Side-chain swaps in a minibinder against a Rhizobiaceae response regulator

The starting design was a 64-residue minibinder with this sequence: PKSYEEGLKEMEEFLLSRVKDGAKEYVFEFRLPDNPNKVLTIYAEIDEDGDIDLDLKTVPKEEQ

Its target was a response regulator from Rhizobiaceae, possibly a single domain of it: MYSRTVLVVDDEPLIRMLLMEALEDEGFHVLEASNVLEAVVVFGTHDIDALVTDVDMPGPLNGFDLVDLVAKQGRRIAIVVTSGRHLGGDRVLPSSSKFLPKPYLISEVVEALAEVVPIETSLAS

The two are predicted to dock like this:
């Protein structure tokens, strides 16, 4: 059984821990970051199949900056964005992404990932 | 030698301090202890509004 790797990015340690536990229970390999810059380094140094990111994080960058970076990478990565902000129809998300407004259930994140987790394309070249 | 966490904190503080300096582009390089042949390059562009746009390139060291 191959494992899919999910990067969980949230500045709240309890939420991050609960997401990690739930996703590990589903068979994912989970990596974590507490802010956007840390997430960028983890994303650039590991093979990530999916991203779960909060928008509102401390520092000069937010989760949308991370999503934009991930979308530029030329491979399809499943993205789940969680936010207390109203995203609305005016914000364009990558085609492989889902938005979950706060408050959300941890199970909703797991379900959203199951809907958008990309098929492994290890032989495309 | 600075730790990985110190490097991230320095980069964050640097970018935050430069938001007011107008449009600029910065390049940060990280050498990865678990893959010493891989250099992570982070491009940061600060626009005139102070918004930061990131881009990421991960290439073999010889191609940088």
């Amino acid at each position: 059984m191959y494992s899919r790797t999910v990067l969980v990015v949230d500045d709240e340690p309890l939420i991050r821990m609960l997401l990690m536990e739930a996703l590990e229970d589903e068979g994912f390999h989970v990596l974590e970051a507490s802010n956007v810059l840390e997430a960028v380094v983890v994303f650039g140094t590991h093979d990530i199949d999916a991203l779960v990111t909060d928008v509102d994080m401390p520092g000069p960058l937010n989760g949308f900056d991370l999503v934009d970076l991930v979308a530029k990478q030329g491979r399809r990565i499943a993205i789940v964005v969680t936010s207390g902000r109203h995203l609305g129809g005016d914000r364009v998300l990558p085609s492989s992404s889902k938005f979950l407004p706060k408050p959300y259930l941890i199970s909703e994140v797991v379900e959203a990932l199951a809907e958008v987790v990309p098929i492994e394309t290890s032989l495309a070249s | 030698p600075k730790s990985y966490e110190e490097g991230l904190k320095e980069m964050e503080e640097f970018l935050l301090s430069r938001v007011k300096d107008g449009a600029k582009e910065y390049v940060f390089e990280f050498r990865l202890p678990d893959n010493p042949n891989k250099v992570l390059t982070i491009y940061a562009e600060i626009d005139e509004d102070g918004d930061i746009d990131l881009d990421l390139k991960t290439v073999p060291k010889e191609e940088q």

All structures and outcomes here reflect a computed view of the interface, and none was measured at the bench. The binder's first helix lay against target Leu37, Glu38, Val41 and Pro60. Its second strand and a nearby loop covered target Val40, Val41, Gly44 and Thr45. Its third strand reached target Phe43, Leu61 and Leu69, and met target Lys72 through a salt bridge from binder Asp53 and a backbone hydrogen bond from binder Leu54. Below, residues belong to the binder unless marked as the target's.

Trial 1. Y4S, L16V, L32M and I52V changed residues touching target Val41 (Tyr4), Pro60 (Leu16, Ile52), Thr45 (Leu32) and Leu61 (Ile52). The variant was a poorer predicted binder than the start. It could not be placed reliably, perhaps because the smaller side chains at 4, 16 and 52 covered less nonpolar surface.

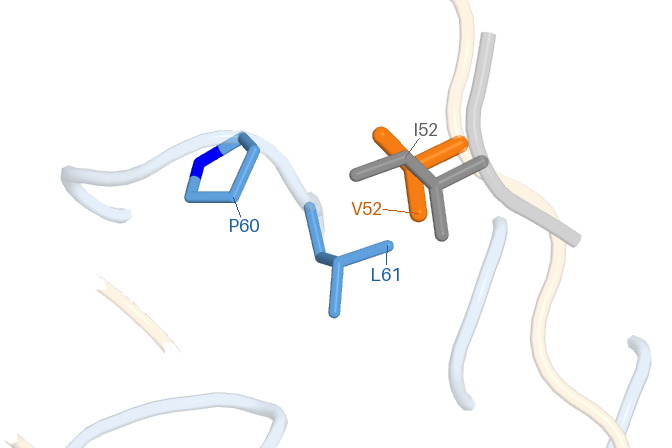
I52V beside target Pro60 and Leu61, with the old side chain gray, the new one orange and target residues blue. The close-ups each come from a single predicted structure, whose polar contacts are dashed; the text goes by what most predictions agree on, which may be fewer bonds.

Trial 2. The swaps were M11F, D34Q, L40F and I42N. Met11 had touched target Leu37, Asp34 had grazed target His46, and Leu40 and Ile42 had covered the target helix from Val40 to Thr45. Predicted affinity decreased, and the pose became uncertain. Crowding by the rings or a polar asparagine against target Val40 may have contributed.

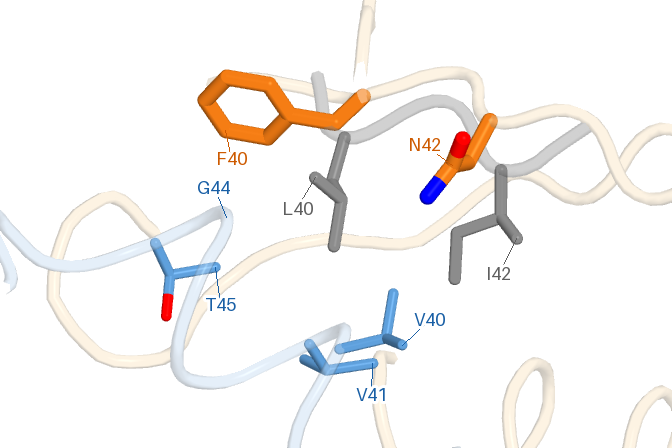
L40F and I42N with target Val40, Val41, Gly44 and Thr45.

Trial 3. L8E, L32Y and L40S replaced leucines lying on target Glu38 and Val41 (Leu8), Thr45 (Leu32), and Val41, Gly44 and Thr45 (Leu40). The set was computed to be unfavorable, with no dependable placement. Glutamate may have repelled target Glu38, while serine offered target Val41 little cover.

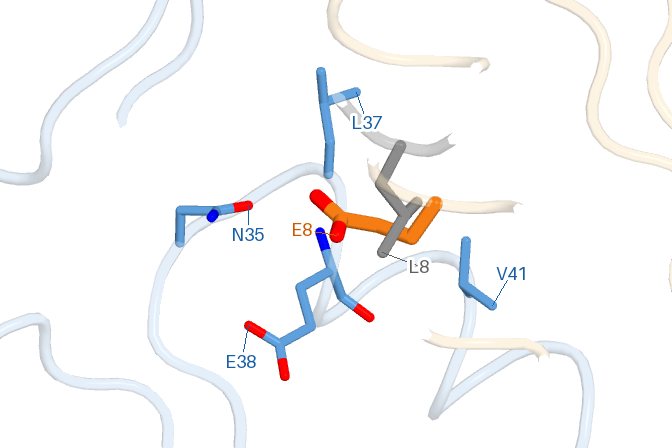
L8E near target Leu37, Glu38 and Val41.

Trial 4. L8A, D34V and I52A altered Leu8 on target Glu38 and Val41, Asp34 at the edge of target His46, and Ile52 on target Pro60 and Leu61. Predicted affinity was lower. No clear binding mode emerged, and the alanines were probably too short to fill either patch.

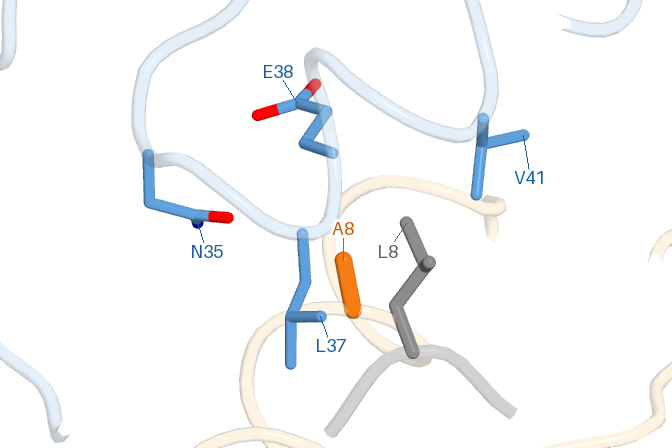
L8A near target Leu37, Glu38 and Val41.

Trial 5. Y4V, D34H, K38Y and I52R came together. Tyr4 had rested on target Val41 and Ile52 on target Pro60 and Leu61, while Asp34 and Lys38 had brushed target His46 and Thr45. The result was a poorer predicted binder of uncertain pose. A charged arginine on the nonpolar target loop was one plausible cost.

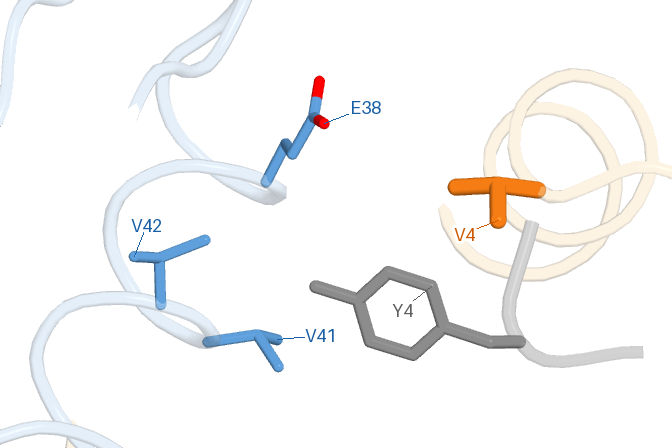
Y4V with target Glu38, Val41 and Val42.

Trial 6. M11W, I52L and L54Y changed Met11, against target Leu37, and the third-strand pair Ile52 and Leu54, against target Leu61. These swaps were computed to be unfavorable. The new contacts could not be resolved, but the large rings may not have fitted where slimmer chains had sat.

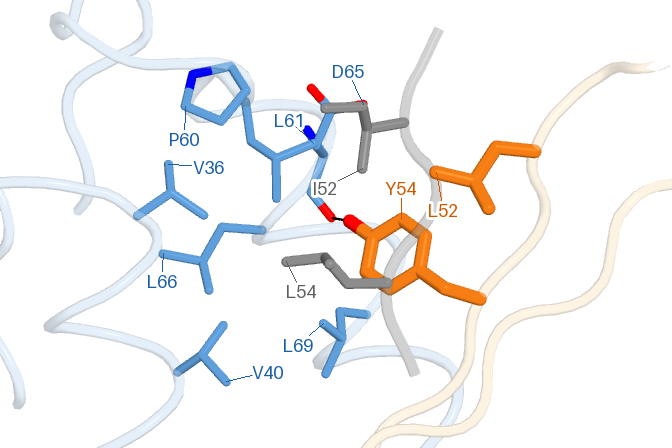
L54Y and I52L among target Val40, Pro60, Leu61 and Leu69.

Trial 7. K38R, L40I and L56F altered Lys38 beside target Thr45, Leu40 on target Val41, Gly44 and Thr45, and Leu56 on target Val40, Phe43 and Leu69. Predicted affinity was about unchanged, and the swaps were not kept. Arg38 hydrogen-bonded to the backbone of target Thr45, Ile40 retained leucine's partners, and Phe56 also reached target Gly44 and Gln73. Thr58 lost its hydrogen bond to target Gly44, possibly offsetting those gains.

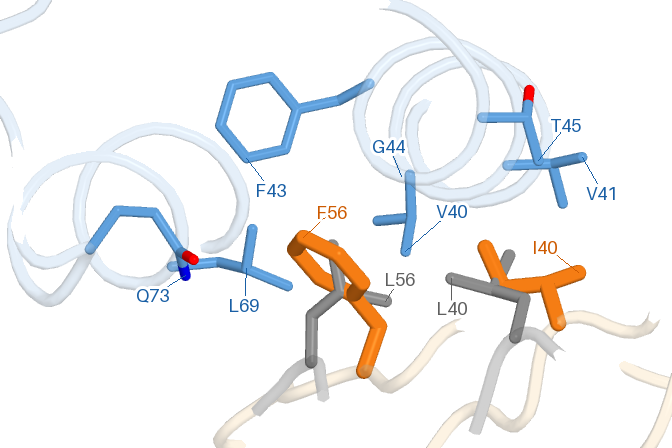
L56F and L40I with target Val40, Val41, Phe43, Gly44, Leu69 and Gln73.

Trial 8. L8I, L32D and T58V replaced Leu8 on target Glu38 and Val41, Leu32 on target Thr45, and Thr58, which hydrogen-bonded to the backbone of target Gly44. The combination was computed to be roughly neutral and was set aside. Ile8 added target Leu37, Asp32 only skimmed target Thr45, and Val58 leaned on target Gly44. The threonine's hydrogen bond therefore seemed dispensable.

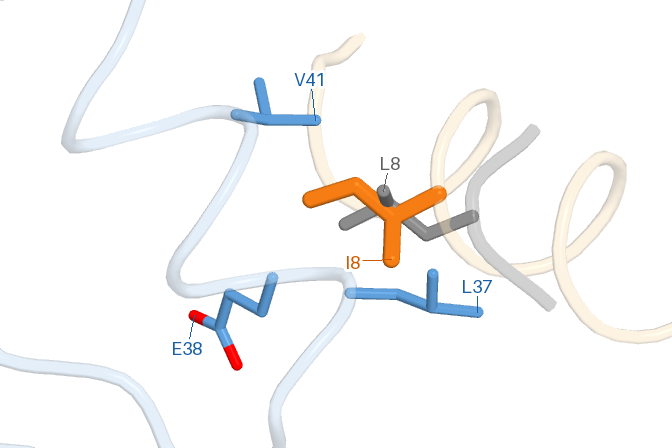
L8I with target Leu37, Glu38 and Val41.

Trial 9. M11V, L15M and L40N changed the helix residues Met11 and Leu15, both on target Leu37, and Leu40, over target Val41, Gly44 and Thr45. Predicted affinity decreased. The complex was poorly defined, possibly because valine shortened the helix's reach and asparagine put an amide into a largely nonpolar contact.

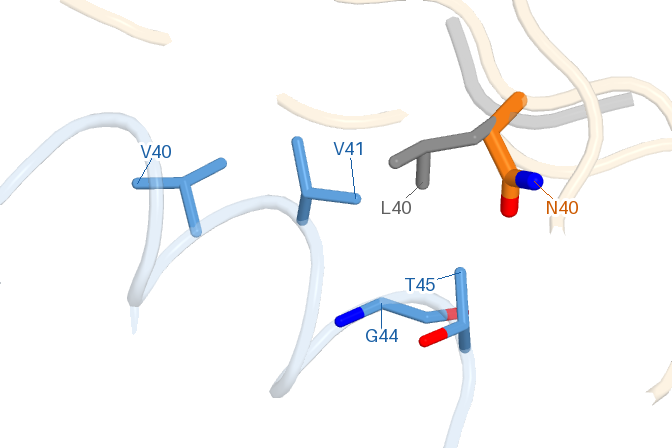
L40N with target Val40, Val41, Gly44 and Thr45.

Trial 10. The swaps were L8K, E12N, K38A and I42Q. The old residues had met target Glu38 and Val41 (Leu8), Leu37 and Pro60 (Glu12), Val40 (Ile42) and, faintly, Thr45 (Lys38). This variant was a poorer predicted binder and found no settled position. Burying polar groups at 8 and 42 against the target's valines was likely costly.

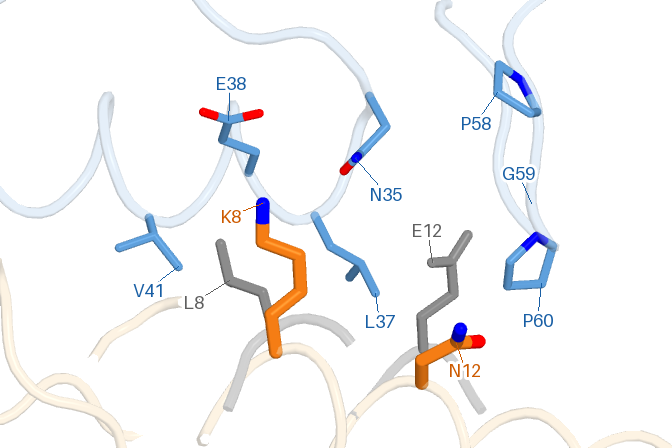
L8K and E12N near target Leu37, Glu38, Val41 and Pro60.

Trial 11. I42V, I52L, L54F and L56R reworked the strand residues covering target Val40, Phe43, Pro60, Leu61 and Leu69. Predicted affinity was lower, and the pose was unreliable. Arginine in the hydrophobic site of Leu56 was a likely cause, though no swap was tested alone.

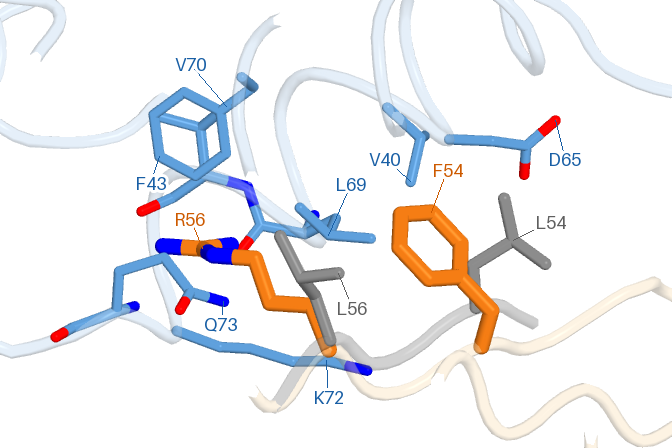
L56R and L54F among target Val40, Phe43, Leu69 and Lys72.

Trial 12. Y4E, L8I and D21E changed Tyr4 on target Val41, Leu8 on target Glu38 and Val41, and Asp21, which had no lasting target contact. Predicted affinity held about level, so the start remained the best design so far. Glu4 still touched target Val41, and Ile8 again added target Leu37. Position 4 apparently did not need a ring.

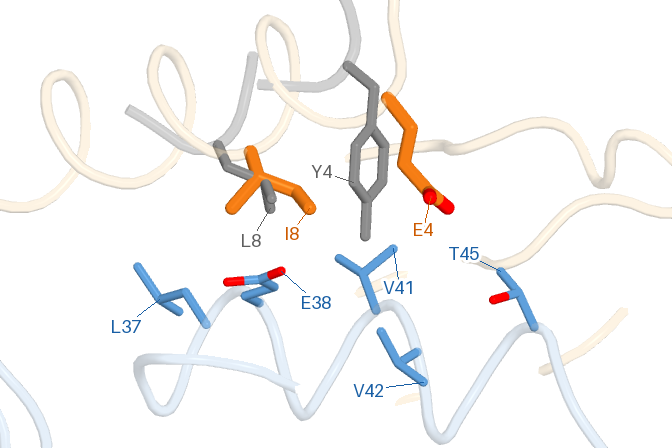
L8I and Y4E with target Leu37, Glu38, Val41 and Thr45.

Trial 13. S3T, Y4R, L32Y and N35D replaced Tyr4 on target Val41, Leu32 on target Thr45, and two loop residues clear of the target. The variant was a better predicted binder and became the best design so far. Arg4 and Tyr32 kept those contacts and hydrogen-bonded to target Thr45 and the backbone of target Gly44, respectively, while Thr58 lost its bond to that glycine. Combining packing with a polar tip may have helped, but neither swap was isolated.

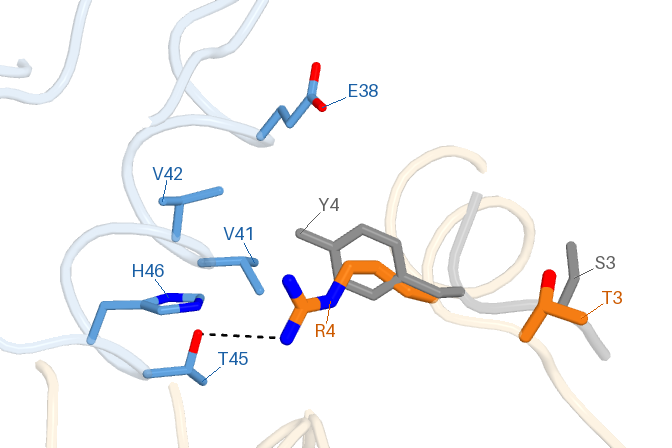
Y4R and S3T near target Glu38, Val41 and Thr45.

Trial 14. L8I, E12D, R18G and A23G were applied to that design. Leu8 had touched target Leu37, Glu38 and Val41, and Glu12 had touched target Leu37, whereas Arg18 and Ala23 lacked steady target partners. Predicted affinity decreased, leaving no trustworthy pose. Since L8I had been tolerated earlier, the shorter Asp12 or a fold loosened by glycine seemed likelier causes.

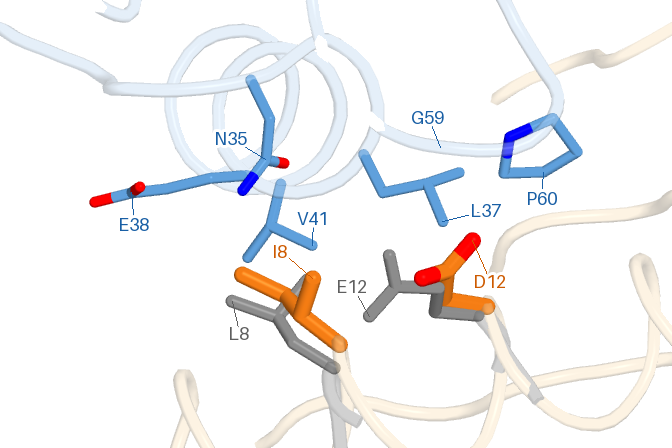
L8I and E12D with target Leu37, Glu38, Val41 and Pro60.

Trial 15. M11W, E12M and Y32T changed Met11 and Glu12, both on target Leu37, and Tyr32, which engaged target Gly44 and Thr45. Predicted affinity was far lower. The binder could not be positioned with confidence. Tryptophan may have crowded target Leu37, as suspected in trial 6, and threonine lacked tyrosine's reach.

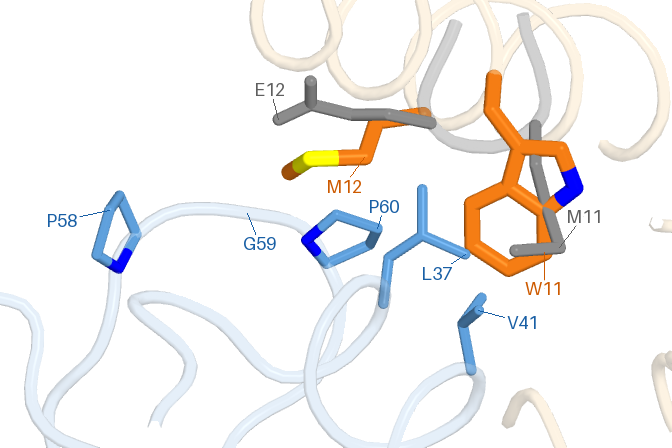
E12M and M11W near target Leu37, Val41 and Pro60.

Trial 16. F14L and V19K in the helix and E62S near the chain's end changed residues with no steady target contact. The swaps were computed to be favorable and were carried forward. The new side chains also stayed off the target, so the contacts did not explain the gain.

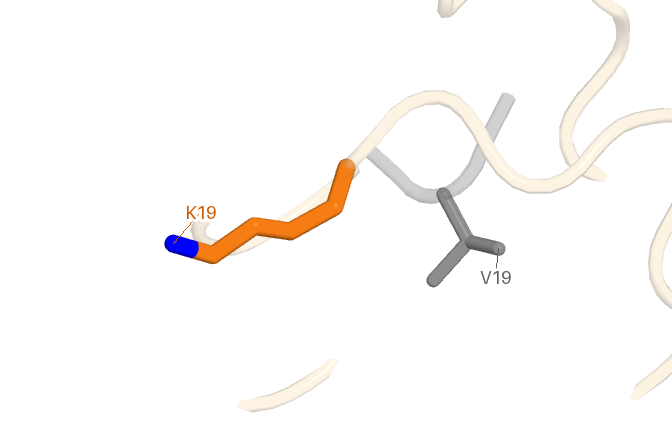
V19K, with no target residue close enough to draw.

Trial 17. P1S, R18G and D51E came next. In the best design so far, Arg18 hydrogen-bonded to the backbone of target Pro60, while Pro1 and Asp51 had no regular target partner. The variant was a far better predicted binder, and all three swaps were kept. None of the new residues engaged the target steadily, leaving the gain unexplained. R18G, also present in trial 14, was evidently tolerable here.

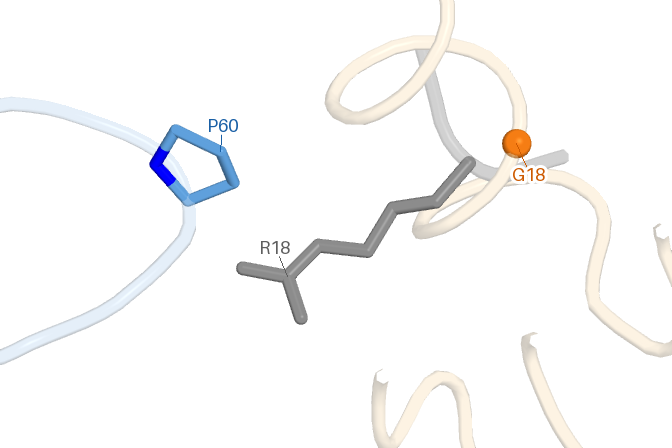
R18G beside target Pro60.

Trial 18. The swaps were R31D, D34K, T41K and T58V. Arg31 and Thr58 had grazed target Thr45 and Gly44, and Asp34 and Thr41 had no lasting target contact. Predicted affinity increased, making this the best design so far. Lys34 formed a salt bridge with target Asp47, a plausible but unisolated source of the gain. Pro33 shifted from target His46 to target Thr45 and Ile42 met target Val40, while Tyr32 lost its hydrogen bond and Leu54 left target Leu69.

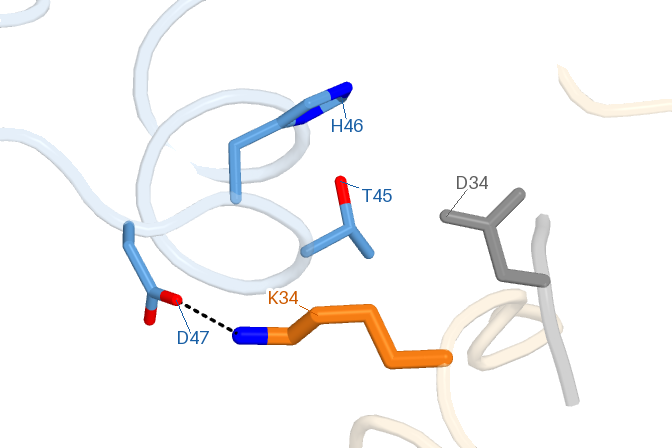
D34K with target Thr45, His46 and Asp47.

Trial 19. E12W, L16Y and P33L replaced residues resting on target Leu37, Pro60 and Thr45, respectively. The set was computed to be strongly unfavorable. Trp12 spread over target Asn35, Leu37 and Pro58 through Pro60, and Tyr16 hydrogen-bonded to the backbone of target Gly59, but Leu33 came away from the target. The added contacts did not explain the drop; losing proline may have loosened the loop carrying Tyr32 and Lys34.

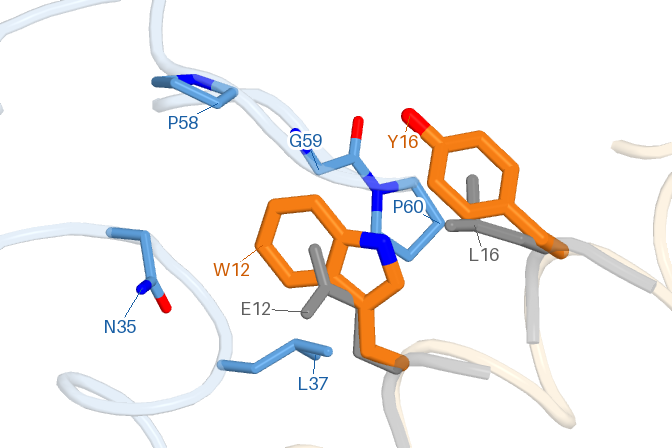
E12W and L16Y with target Asn35, Leu37, Pro58, Gly59 and Pro60.

The best design overall came from trial 18 and carried the swaps of trials 13, 16, 17 and 18. It was a far better predicted binder than the start, with a confidently modelled interface and this sequence: SKTREEGLKEMEELLLSGKKDGAKEYVFEFDYPKDPNKVLKIYAEIDEDGEIDLDLKVVPKSEQ

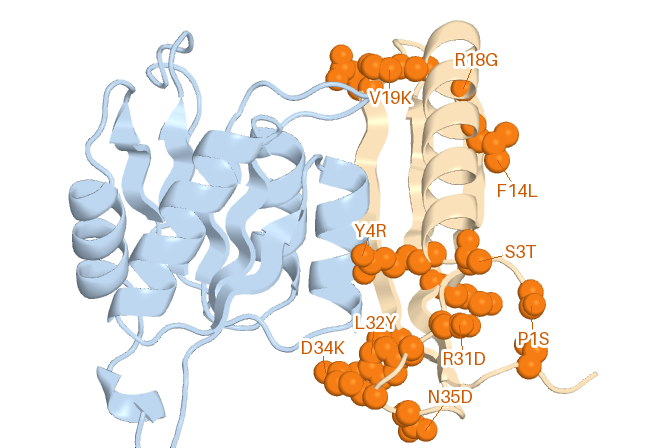
The final complex, with the target pale blue, the binder pale orange and side chains that differ from the start as orange spheres.

The predictions favored a core of medium-sized nonpolar side chains. Leu8, Met11, Leu15 and Leu16 covered target Leu37, Val41 and Pro60; Leu40 and Ile42 covered target Val40 through Thr45; and Ile52, Leu54 and Leu56 covered target Leu61, Phe43 and Leu69. Isoleucine at 8 or 40 and phenylalanine at 56 were tolerated. Around the rim, the favored design paired opposite charges: Arg4 with target Glu38, Lys34 with target Asp47, and Asp53 with target Lys72. It also kept the backbone hydrogen bond from Leu54 to target Lys72, and set Tyr32 and Pro33 against target Thr45.

The predictions disfavored combinations that shrank core side chains or made them polar, or that put large rings at 11, 12, 16 or 54. Because swaps always came in groups, these preferences remained inferences. Every predicted gain left the nonpolar core intact and changed only the rim or positions off the interface.